# Minibinder edits against a DsbD N-terminal domain-containing protein

The target is a thiol:disulfide interchange protein DsbD N-terminal domain-containing protein from Bacteroidota, possibly a single domain of it.

Target sequence: MKHIFALTIAATMAFVSVRAQDPVQWQYTARKVDAVTWEIHLTATIQAGWHVYAQHQPKDAIASPTAIHFASNPLVKLEGAIKEIGQLQHEKIEALDITQLQYENQVDFVQRVKVKTAGNAAVKTNITGQVNFQTCTETSCLPPETKSFSVKLQ

Starting minibinder: DEEAEFERNKSEAREYIDRVFKSPKVSEYDKWRMQNKILQLKPMKTLGEPIDHFRFLISEMKRLLNQ

Folding the sequences together gives this model.
Amino acid sequence: MKHIFALTIAATMAFVSVRAQDPVQWQYTARKVDAVTWEIHLTATIQAGWHVYAQHQPKDAIASPTAIHFASNPLVKLEGAIKEIGQLQHEKIEALDITQLQYENQVDFVQRVKVKTAGNAAVKTNITGQVNFQTCTETSCLPPETKSFSVKLQ
Amino acid sequence: DEEAEFERNKSEAREYIDRVFKSPKVSEYDKWRMQNKILQLKPMKTLGEPIDHFRFLISEMKRLLNQ
């Protein structure tokens, strides 16, 4: 009796499980540039047919732009704006003439940070925060998502 | 004449889209639902009947702004 219900549920759940995978994989790294300067890289690897949005959008865009928020850390200072490294695309919603800015395949969001200690000492701290983003195909979007990140300076 | 009606409905839809997506009173869930409906709009020259879809979207957006 239990096995009859399990067989029916398993077939349905197998299809749902496959489609539950995220179309974007995030990798978070720190790269030392000099004695006091690091780059924090938030790298999105994007499944074919999907895209994520740039941080800055035209005023009439409807997509959720990528937004990155660093938690306060007394050992570091954020320096400059977050740079985007990738192939920027202009997508148009033809019926409404709405242009949106997006990336496919891969995009790297890069924040420079400076450590506040003397340059002789190794700094061991985590740079933490959240990334809010949205992934879409041409015809449908997932809801906006938030992921927490933690990157060790070492 | 059909072109003129299409352009009027498009302009009105764009106005309401701007208000809805910038409103703090509209939930993220409702913005997401509207976004998916908007992505499925067809241009006039493709199928020829997007006017009813504009009017439906405008009606839904008015409702969201008045809740």

All structures and effects on binding described here are computational predictions, and none has been measured.

## Helix 2 and the loop that follows it

The first mutant carries K45D, at a binder loop lysine that makes no lasting contact with the target. Its predicted classification is affinity-enhancing relative to the starting sequence. Asp45 also stays clear of the target, but other binder residues shift: Gln40 settles against target Thr139, Pro43 against Ala95 and Leu57 against Leu96, while Lys10 and Leu41 leave Leu96. The charge reversal may act through loop conformation or long-range electrostatics, since no direct contact explains the gain. K45D is carried forward, and this mutant becomes the working design.

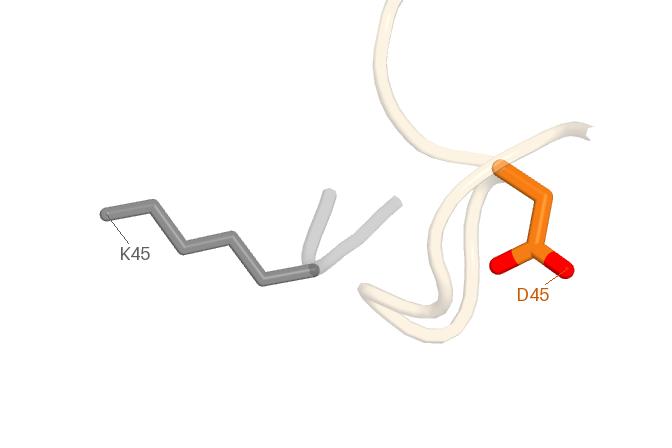
K45D, with the old binder laid onto the new pose and no target residue near enough to draw; close-ups show the old side chain in gray, the new one in orange and target residues in blue. In every panel, a dashed line is a polar contact in that particular model; the text counts only contacts that most of the models share.

N36W and L41M come together in helix 2. Binder Asn36 lies against target Cys141 and hydrogen-bonds to its backbone, while binder Leu41 rests on target Ala95. This variant is predicted to bind less tightly than the working design. Trp36 keeps the hydrogen bond and spreads onto target Ser140, and Met41 still meets Ala95, but binder Gln40 and Pro43 lose their packing on Thr139 and Ala95. A bulky indole or a more flexible methionine could disturb how the helix sits, and the mutant does not separate the two.

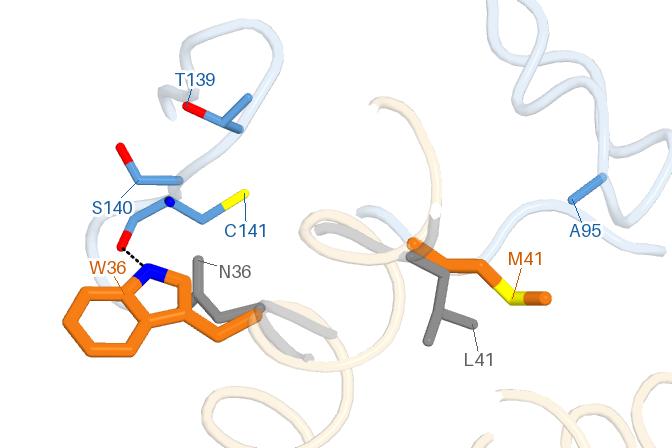
N36W and L41M beside target Ala95, Thr139, Ser140 and Cys141.

## The surface around target Leu96

The edits I17V and P43S alter binder Ile17, which packs on target Leu96 from helix 1, and the binder loop residue Pro43, which lies on target Glu94 and Ala95. With both in place, predicted binding is weaker than for the working design. Val17 only grazes target Ile62, Leu96 and Ile98, Ser43 holds no steady contact, and binder Leu57 comes off Leu96. Thinner nonpolar cover over this patch is a plausible cause, though the loss cannot be assigned to either edit.

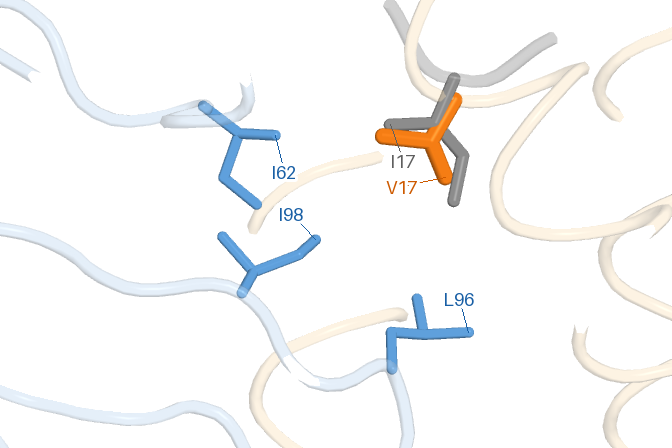
I17V with target Ile62, Leu96 and Ile98.

F54V replaces a phenylalanine in the binder's helix 3 that also packs on target Leu96. The mutant is classed as affinity-reducing in the prediction. Val54 hardly reaches Leu96, and binder Ile17 loses its hold on the same residue, although Lys10 and Leu41 move in. Valine is hydrophobic but much smaller than phenylalanine, so the position probably needs reach and bulk as well as nonpolar character.

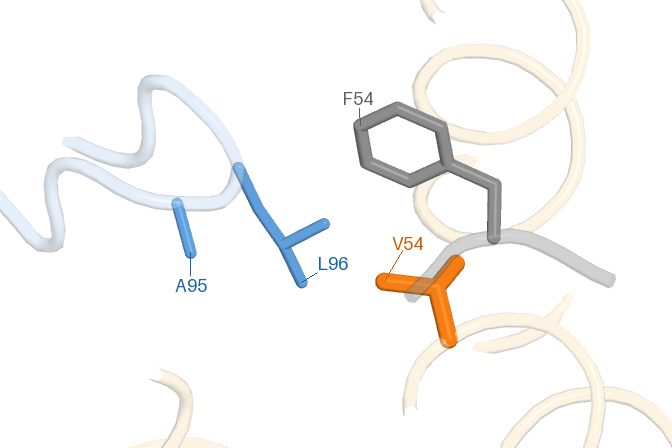
F54V next to target Ala95 and Leu96.

R14E reverses a charge in helix 1. Binder Arg14 forms a salt bridge with target Asp60, hydrogen-bonds to the backbone of Leu96 and Asp97, and packs on Leu96. Taken alone, R14E is expected to bind the target less tightly than the working design. Glu14 retains only a faint touch on Leu96. Arginine's guanidinium can both pair with a carboxylate and donate hydrogen bonds to backbone carbonyls. Glutamate can do neither, and it is probably repelled by Asp60 as well.

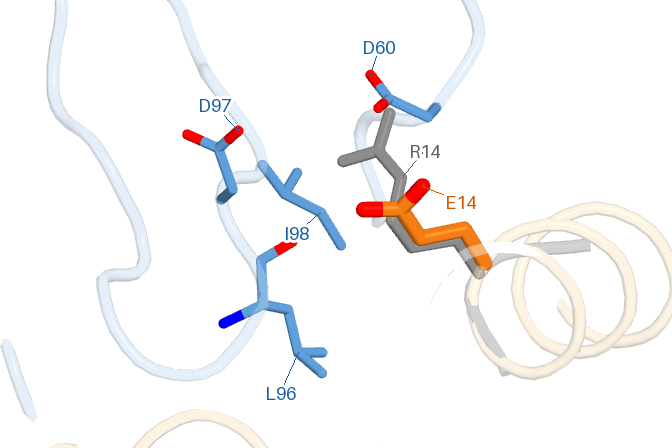
R14E among target Asp60, Leu96, Asp97 and Ile98.

## The target loops bearing Cys141 and Ile62

N36L is paired with H53M. Binder Asn36 supplies a hydrogen bond to the backbone of target Cys141, whereas His53, in helix 3, just brushes target Ala95. With these edits, modelled binding is weaker than for the working design. Leu36 packs on target Ser140 and Cys141 but cannot make the hydrogen bond, and Met53 has no stable contact. Leaving a backbone group without its partner may cost something. That cannot be the whole account of position 36, because the Trp36 mutant keeps the bond and also falls behind, and each carries a second edit.

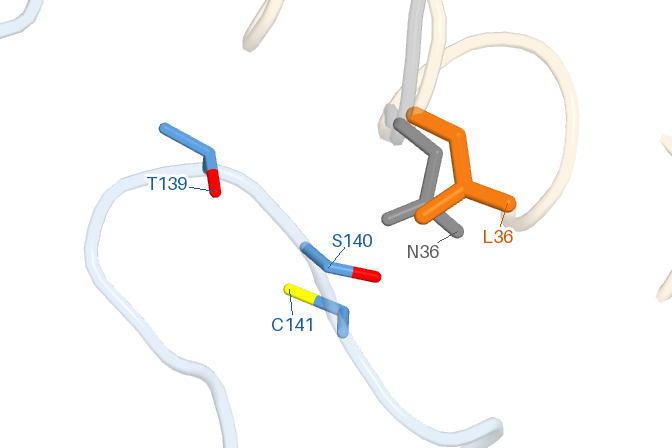
N36L against target Thr139, Ser140 and Cys141.

Q35N shortens a helix 2 side chain by one methylene. Binder Gln35 packs on target Ile62 and Cys141 and hydrogen-bonds to Gln134, linking distant segments of the target chain. The computed classification is affinity-reducing. Asn35 keeps the contact with Ile62 but loses those with Cys141 and Gln134. Because the amide group is unchanged, the likely explanation is geometric: the shorter side chain no longer delivers it to its partner.

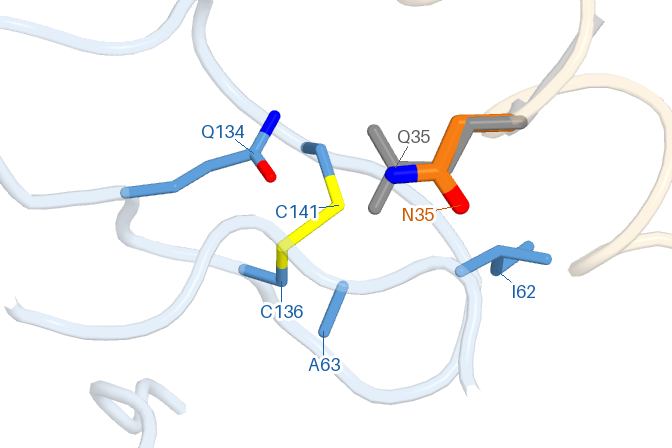
Q35N with target Ile62, Ala63, Gln134, Cys136 and Cys141.

F21E changes the binder's helix 1 phenylalanine that rests on target Ile62. On its own, this edit is predicted to give looser binding than the working design. Glu21 makes only marginal contact with Ile62, and binder Ile17 and Asn36 lose their packing on target Leu96 and Cys141. An aromatic ring offers a broad nonpolar face to isoleucine, whereas a carboxylate prefers water, which probably makes it a poor partner here.

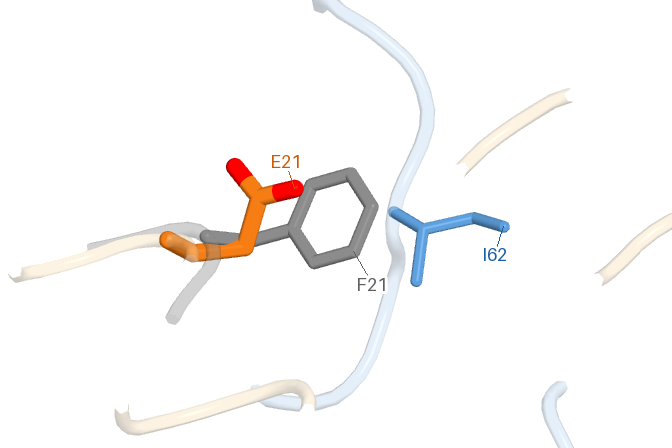
F21E beside target Ile62.

## The rim near target Ala95 and Thr139

E7Q and P43K combine an edit at binder Glu7, a helix 1 residue with no persistent target contact, with a replacement of the loop proline that lies on target Glu94 and Ala95. With the pair in place, predicted binding is about the same as for the working design. Gln7 remains unengaged, and Lys43 packs on target Thr139 instead, while binder Ile38 loses contact with Ile93 and Leu96. Gains and losses may offset one another, and proline does not appear indispensable at position 43. Neither edit is retained.

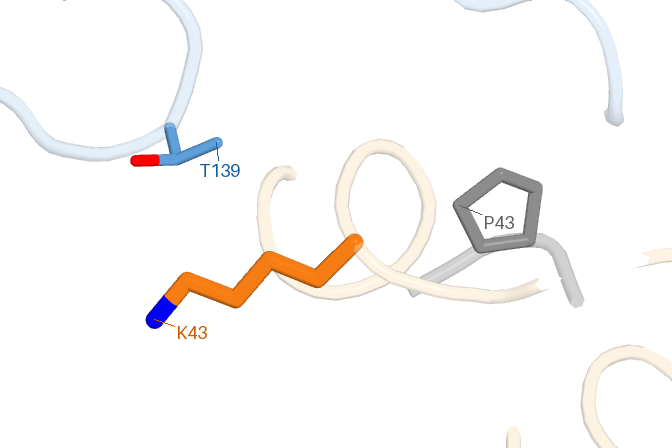
P43K near target Thr139, with the old binder laid onto the new pose.

A13L and P50I each introduce a larger aliphatic side chain. Binder Ala13, in helix 1, scarcely touches target Leu96, and Pro50, in helix 3, has no steady contact. The mutant is classified computationally as affinity-enhancing. Leu13 now packs on Leu96, and Ile50 lightly touches target Ala95. Binder Lys10 and Leu41 also come onto Leu96 as Arg14 and Ile17 give up their packing there, and Lys42 gains a salt bridge with target Glu138. A better nonpolar fit around Ala95 and Leu96 is a reasonable explanation, but neither edit is tested separately. Both join K45D in the new working design.

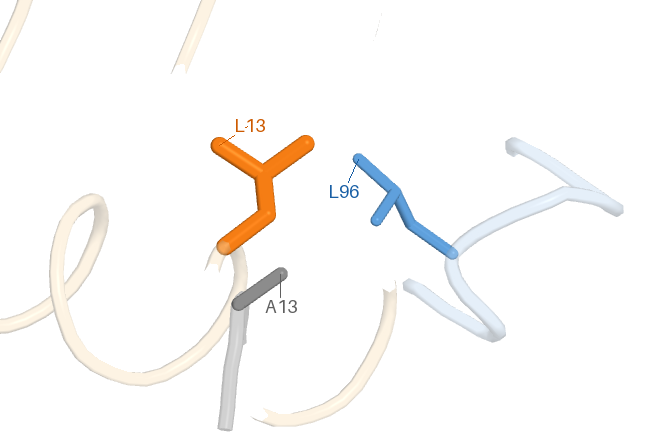
A13L next to target Leu96.

The next mutant carries F6M and L39I. Binder Phe6, in helix 1, skims target Ala95, while Leu39, in helix 2, packs on target Ile93, Thr139 and Ser140. This variant is expected to bind less tightly than the working design. Met6 has no lasting contact, and Ile39 keeps Thr139 and Ser140 but misses Ile93. Binder Lys42 loses its salt bridge with target Glu138, and new contacts elsewhere, including a salt bridge from Lys10 to target Asp97, evidently do not compensate. Isoleucine branches closer to the backbone than leucine and may span this site less well, although its effect is not isolated.

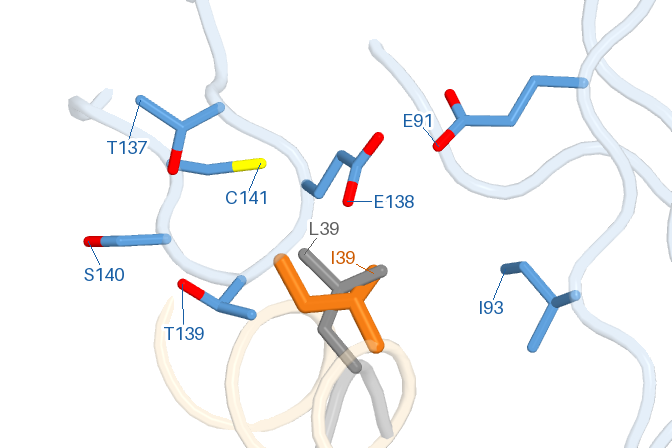
L39I amid target Glu91, Ile93 and the stretch from Thr137 to Cys141.

F6K is a single edit at the same binder phenylalanine, with its slight touch on target Ala95. With F6K in place, computed binding is about equal to that of the working design. Lys6 makes no steady contact, and the rest of the interface is unchanged. Since a charged chain can replace the ring without evident cost, position 6 probably contributes little. The working design keeps Phe6.

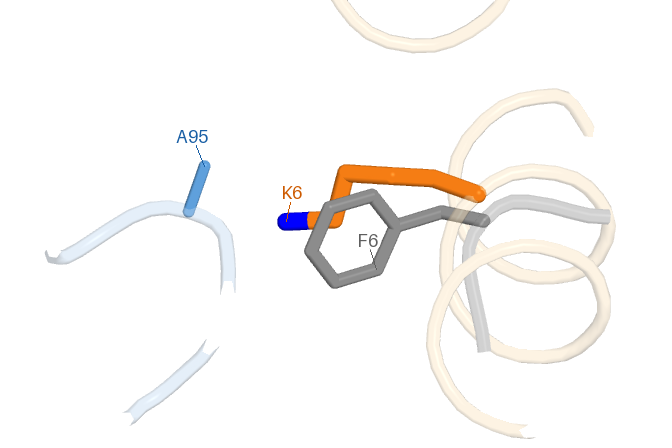
F6K near target Ala95.

L41M returns alongside I50T. In the working design, binder Leu41 packs on target Leu96 and Ile50 sits at the edge of Ala95. The predicted classification is affinity-reducing. Met41 contacts both Ala95 and Leu96, Thr50 no longer holds any contact, and the salt bridge between binder Lys42 and target Glu138 disappears. The smaller, polar threonine may weaken the nonpolar rim. Methionine at position 41 is an equally open suspect, since both mutants containing it fare worse, each with a companion edit.

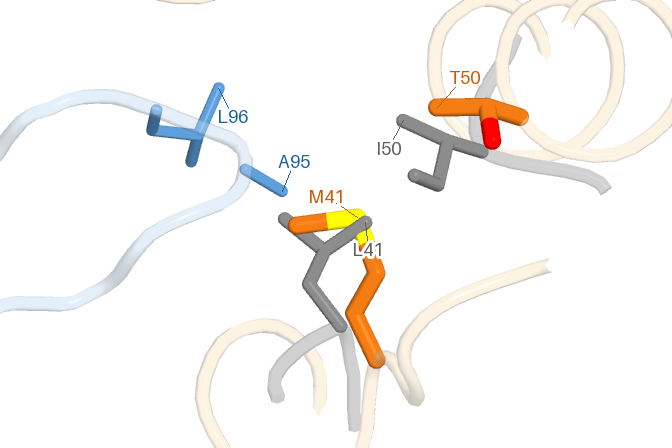
L41M and I50T by target Ala95 and Leu96.

## Helix 2 along the target's Gln134 to Pro143 segment

Q35R is combined with F54Y. Binder Gln35 links target Ile62, Gln134 and Cys141, and Phe54, in helix 3, now packs on both Ala95 and Leu96. The variant is predicted to bind far less tightly than the working design. Arg35 keeps the glutamine's partners and adds a hydrogen bond to the backbone of Ile62. Tyr54 exchanges its packing for a hydrogen bond to the backbone of Ala95, and binder Lys42 loses its salt bridge with target Glu138. The added hydrogen bonds may not repay the lost nonpolar packing or the cost of fitting a large cation at position 35. How the large drop divides between the edits is unknown.

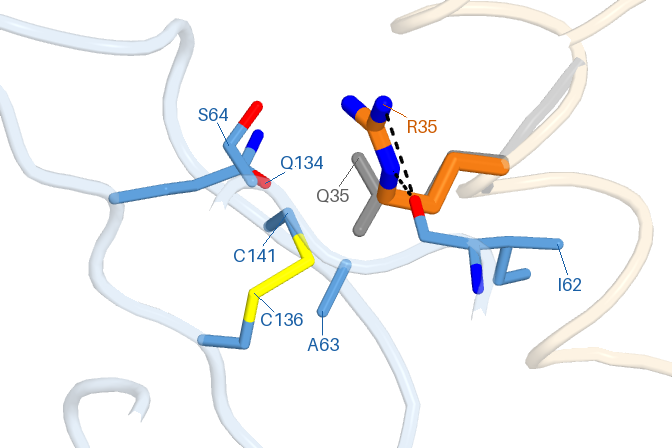
Q35R with target Ile62, Ala63, Ser64, Gln134, Cys136 and Cys141.

F6W and W32L alter binder Phe6, which just reaches target Ala95, and the helix 2 residue Trp32, which covers target Cys141, Leu142 and Pro143 and hydrogen-bonds to the Cys141 backbone. With both edits, predicted binding falls below that of the working design. Trp6 has no stable contact. Leu32 touches the same target residues but lacks the hydrogen bond, and the Lys42 salt bridge to target Glu138 is again lost. Given that position 6 tolerates lysine, removing the indole at 32 is a plausible cause, though no single-edit mutant confirms it.

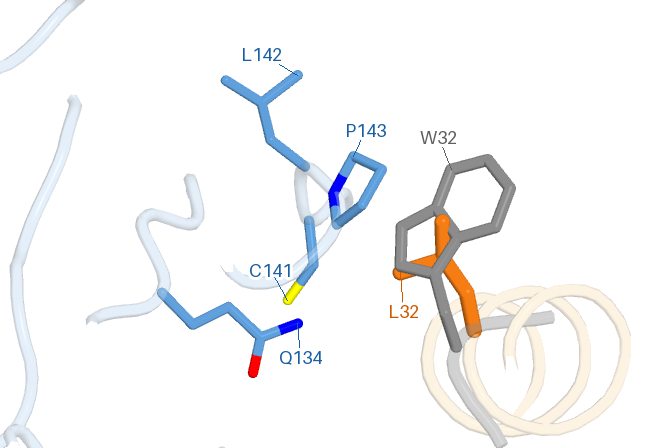
W32L against target Gln134, Cys141, Leu142 and Pro143.

K42R is paired with N66S. Binder Lys42, in helix 2, forms salt bridges with target Glu91 and Glu138 and hydrogen-bonds to the Glu138 backbone, while Asn66, in helix 3, makes no steady contact. The mutant is classed as affinity-neutral by prediction. Arg42 keeps the Glu91 bridge and the backbone bond, packs on both glutamates and adds a bond to the backbone of target Lys92, but no longer bridges to Glu138. Ser66 is also unengaged. Either cation seems to suit this acidic site, and neither edit is carried forward.

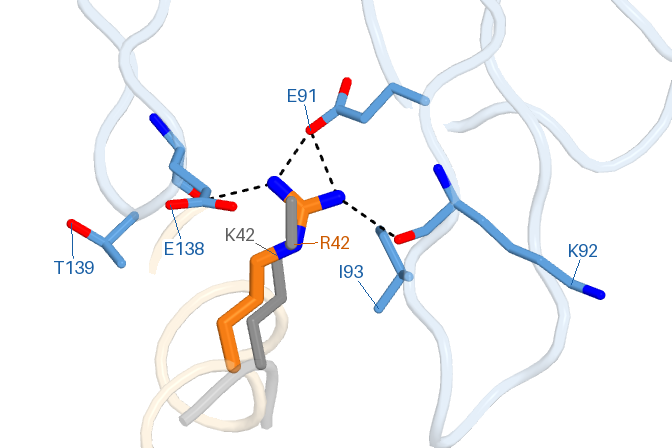
K42R among target Glu91, Lys92, Ile93, Glu138 and Thr139.

## The resulting complex

The best design overall carries A13L, K45D and P50I. It is predicted to bind far better than the starting minibinder, and its interface is modelled with confidence.

Final sequence: DEEAEFERNKSELREYIDRVFKSPKVSEYDKWRMQNKILQLKPMDTLGEIIDHFRFLISEMKRLLNQ

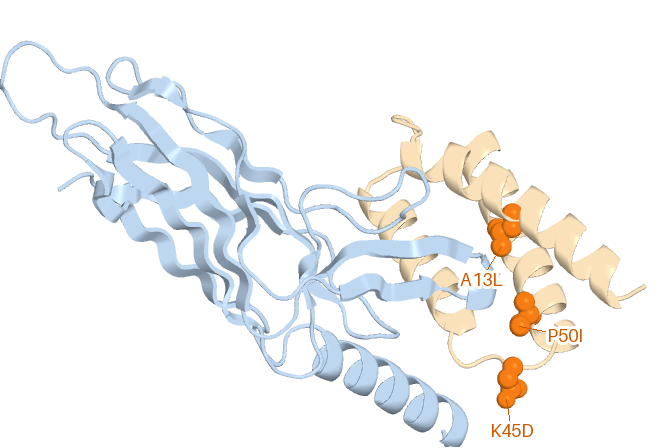
The whole final complex, with the target in pale blue, the binder in pale orange and the side chains changed by A13L, K45D and P50I as orange spheres.

## What this target wants from a binder

The predictions favor nonpolar cover for the target's Ala95 and Leu96, supplied mainly by binder Leu13, Leu41 and Phe54, with Ile50 at the edge. Target Ile62 is likewise served by hydrophobic partners, Phe21 and Ile38. Shrinking position 54 or placing an acid at 21 weakens predicted binding.

Polar contacts appear to need the appropriate charge and length. The favored residues are arginine at binder position 14 for target Asp60 and the Leu96 and Asp97 backbone, glutamine at 35 for Gln134, and lysine or arginine at 42 for the site formed by Glu91 and Glu138. An acid at 14 and a shorter amide at 35 are best avoided.

Along the target loop from Thr139 to Pro143, the predictions favor keeping binder Trp32 and Asn36, which combine packing with backbone hydrogen bonds, and Leu39, which also reaches Ile93. This evidence comes from paired edits and is less certain. Binder position 6 tolerates lysine, and aspartate is preferred to lysine at 45 despite making no direct contact. Extra hydrogen bonds alone are a poor guide, as the large predicted loss for Q35R with F54Y shows.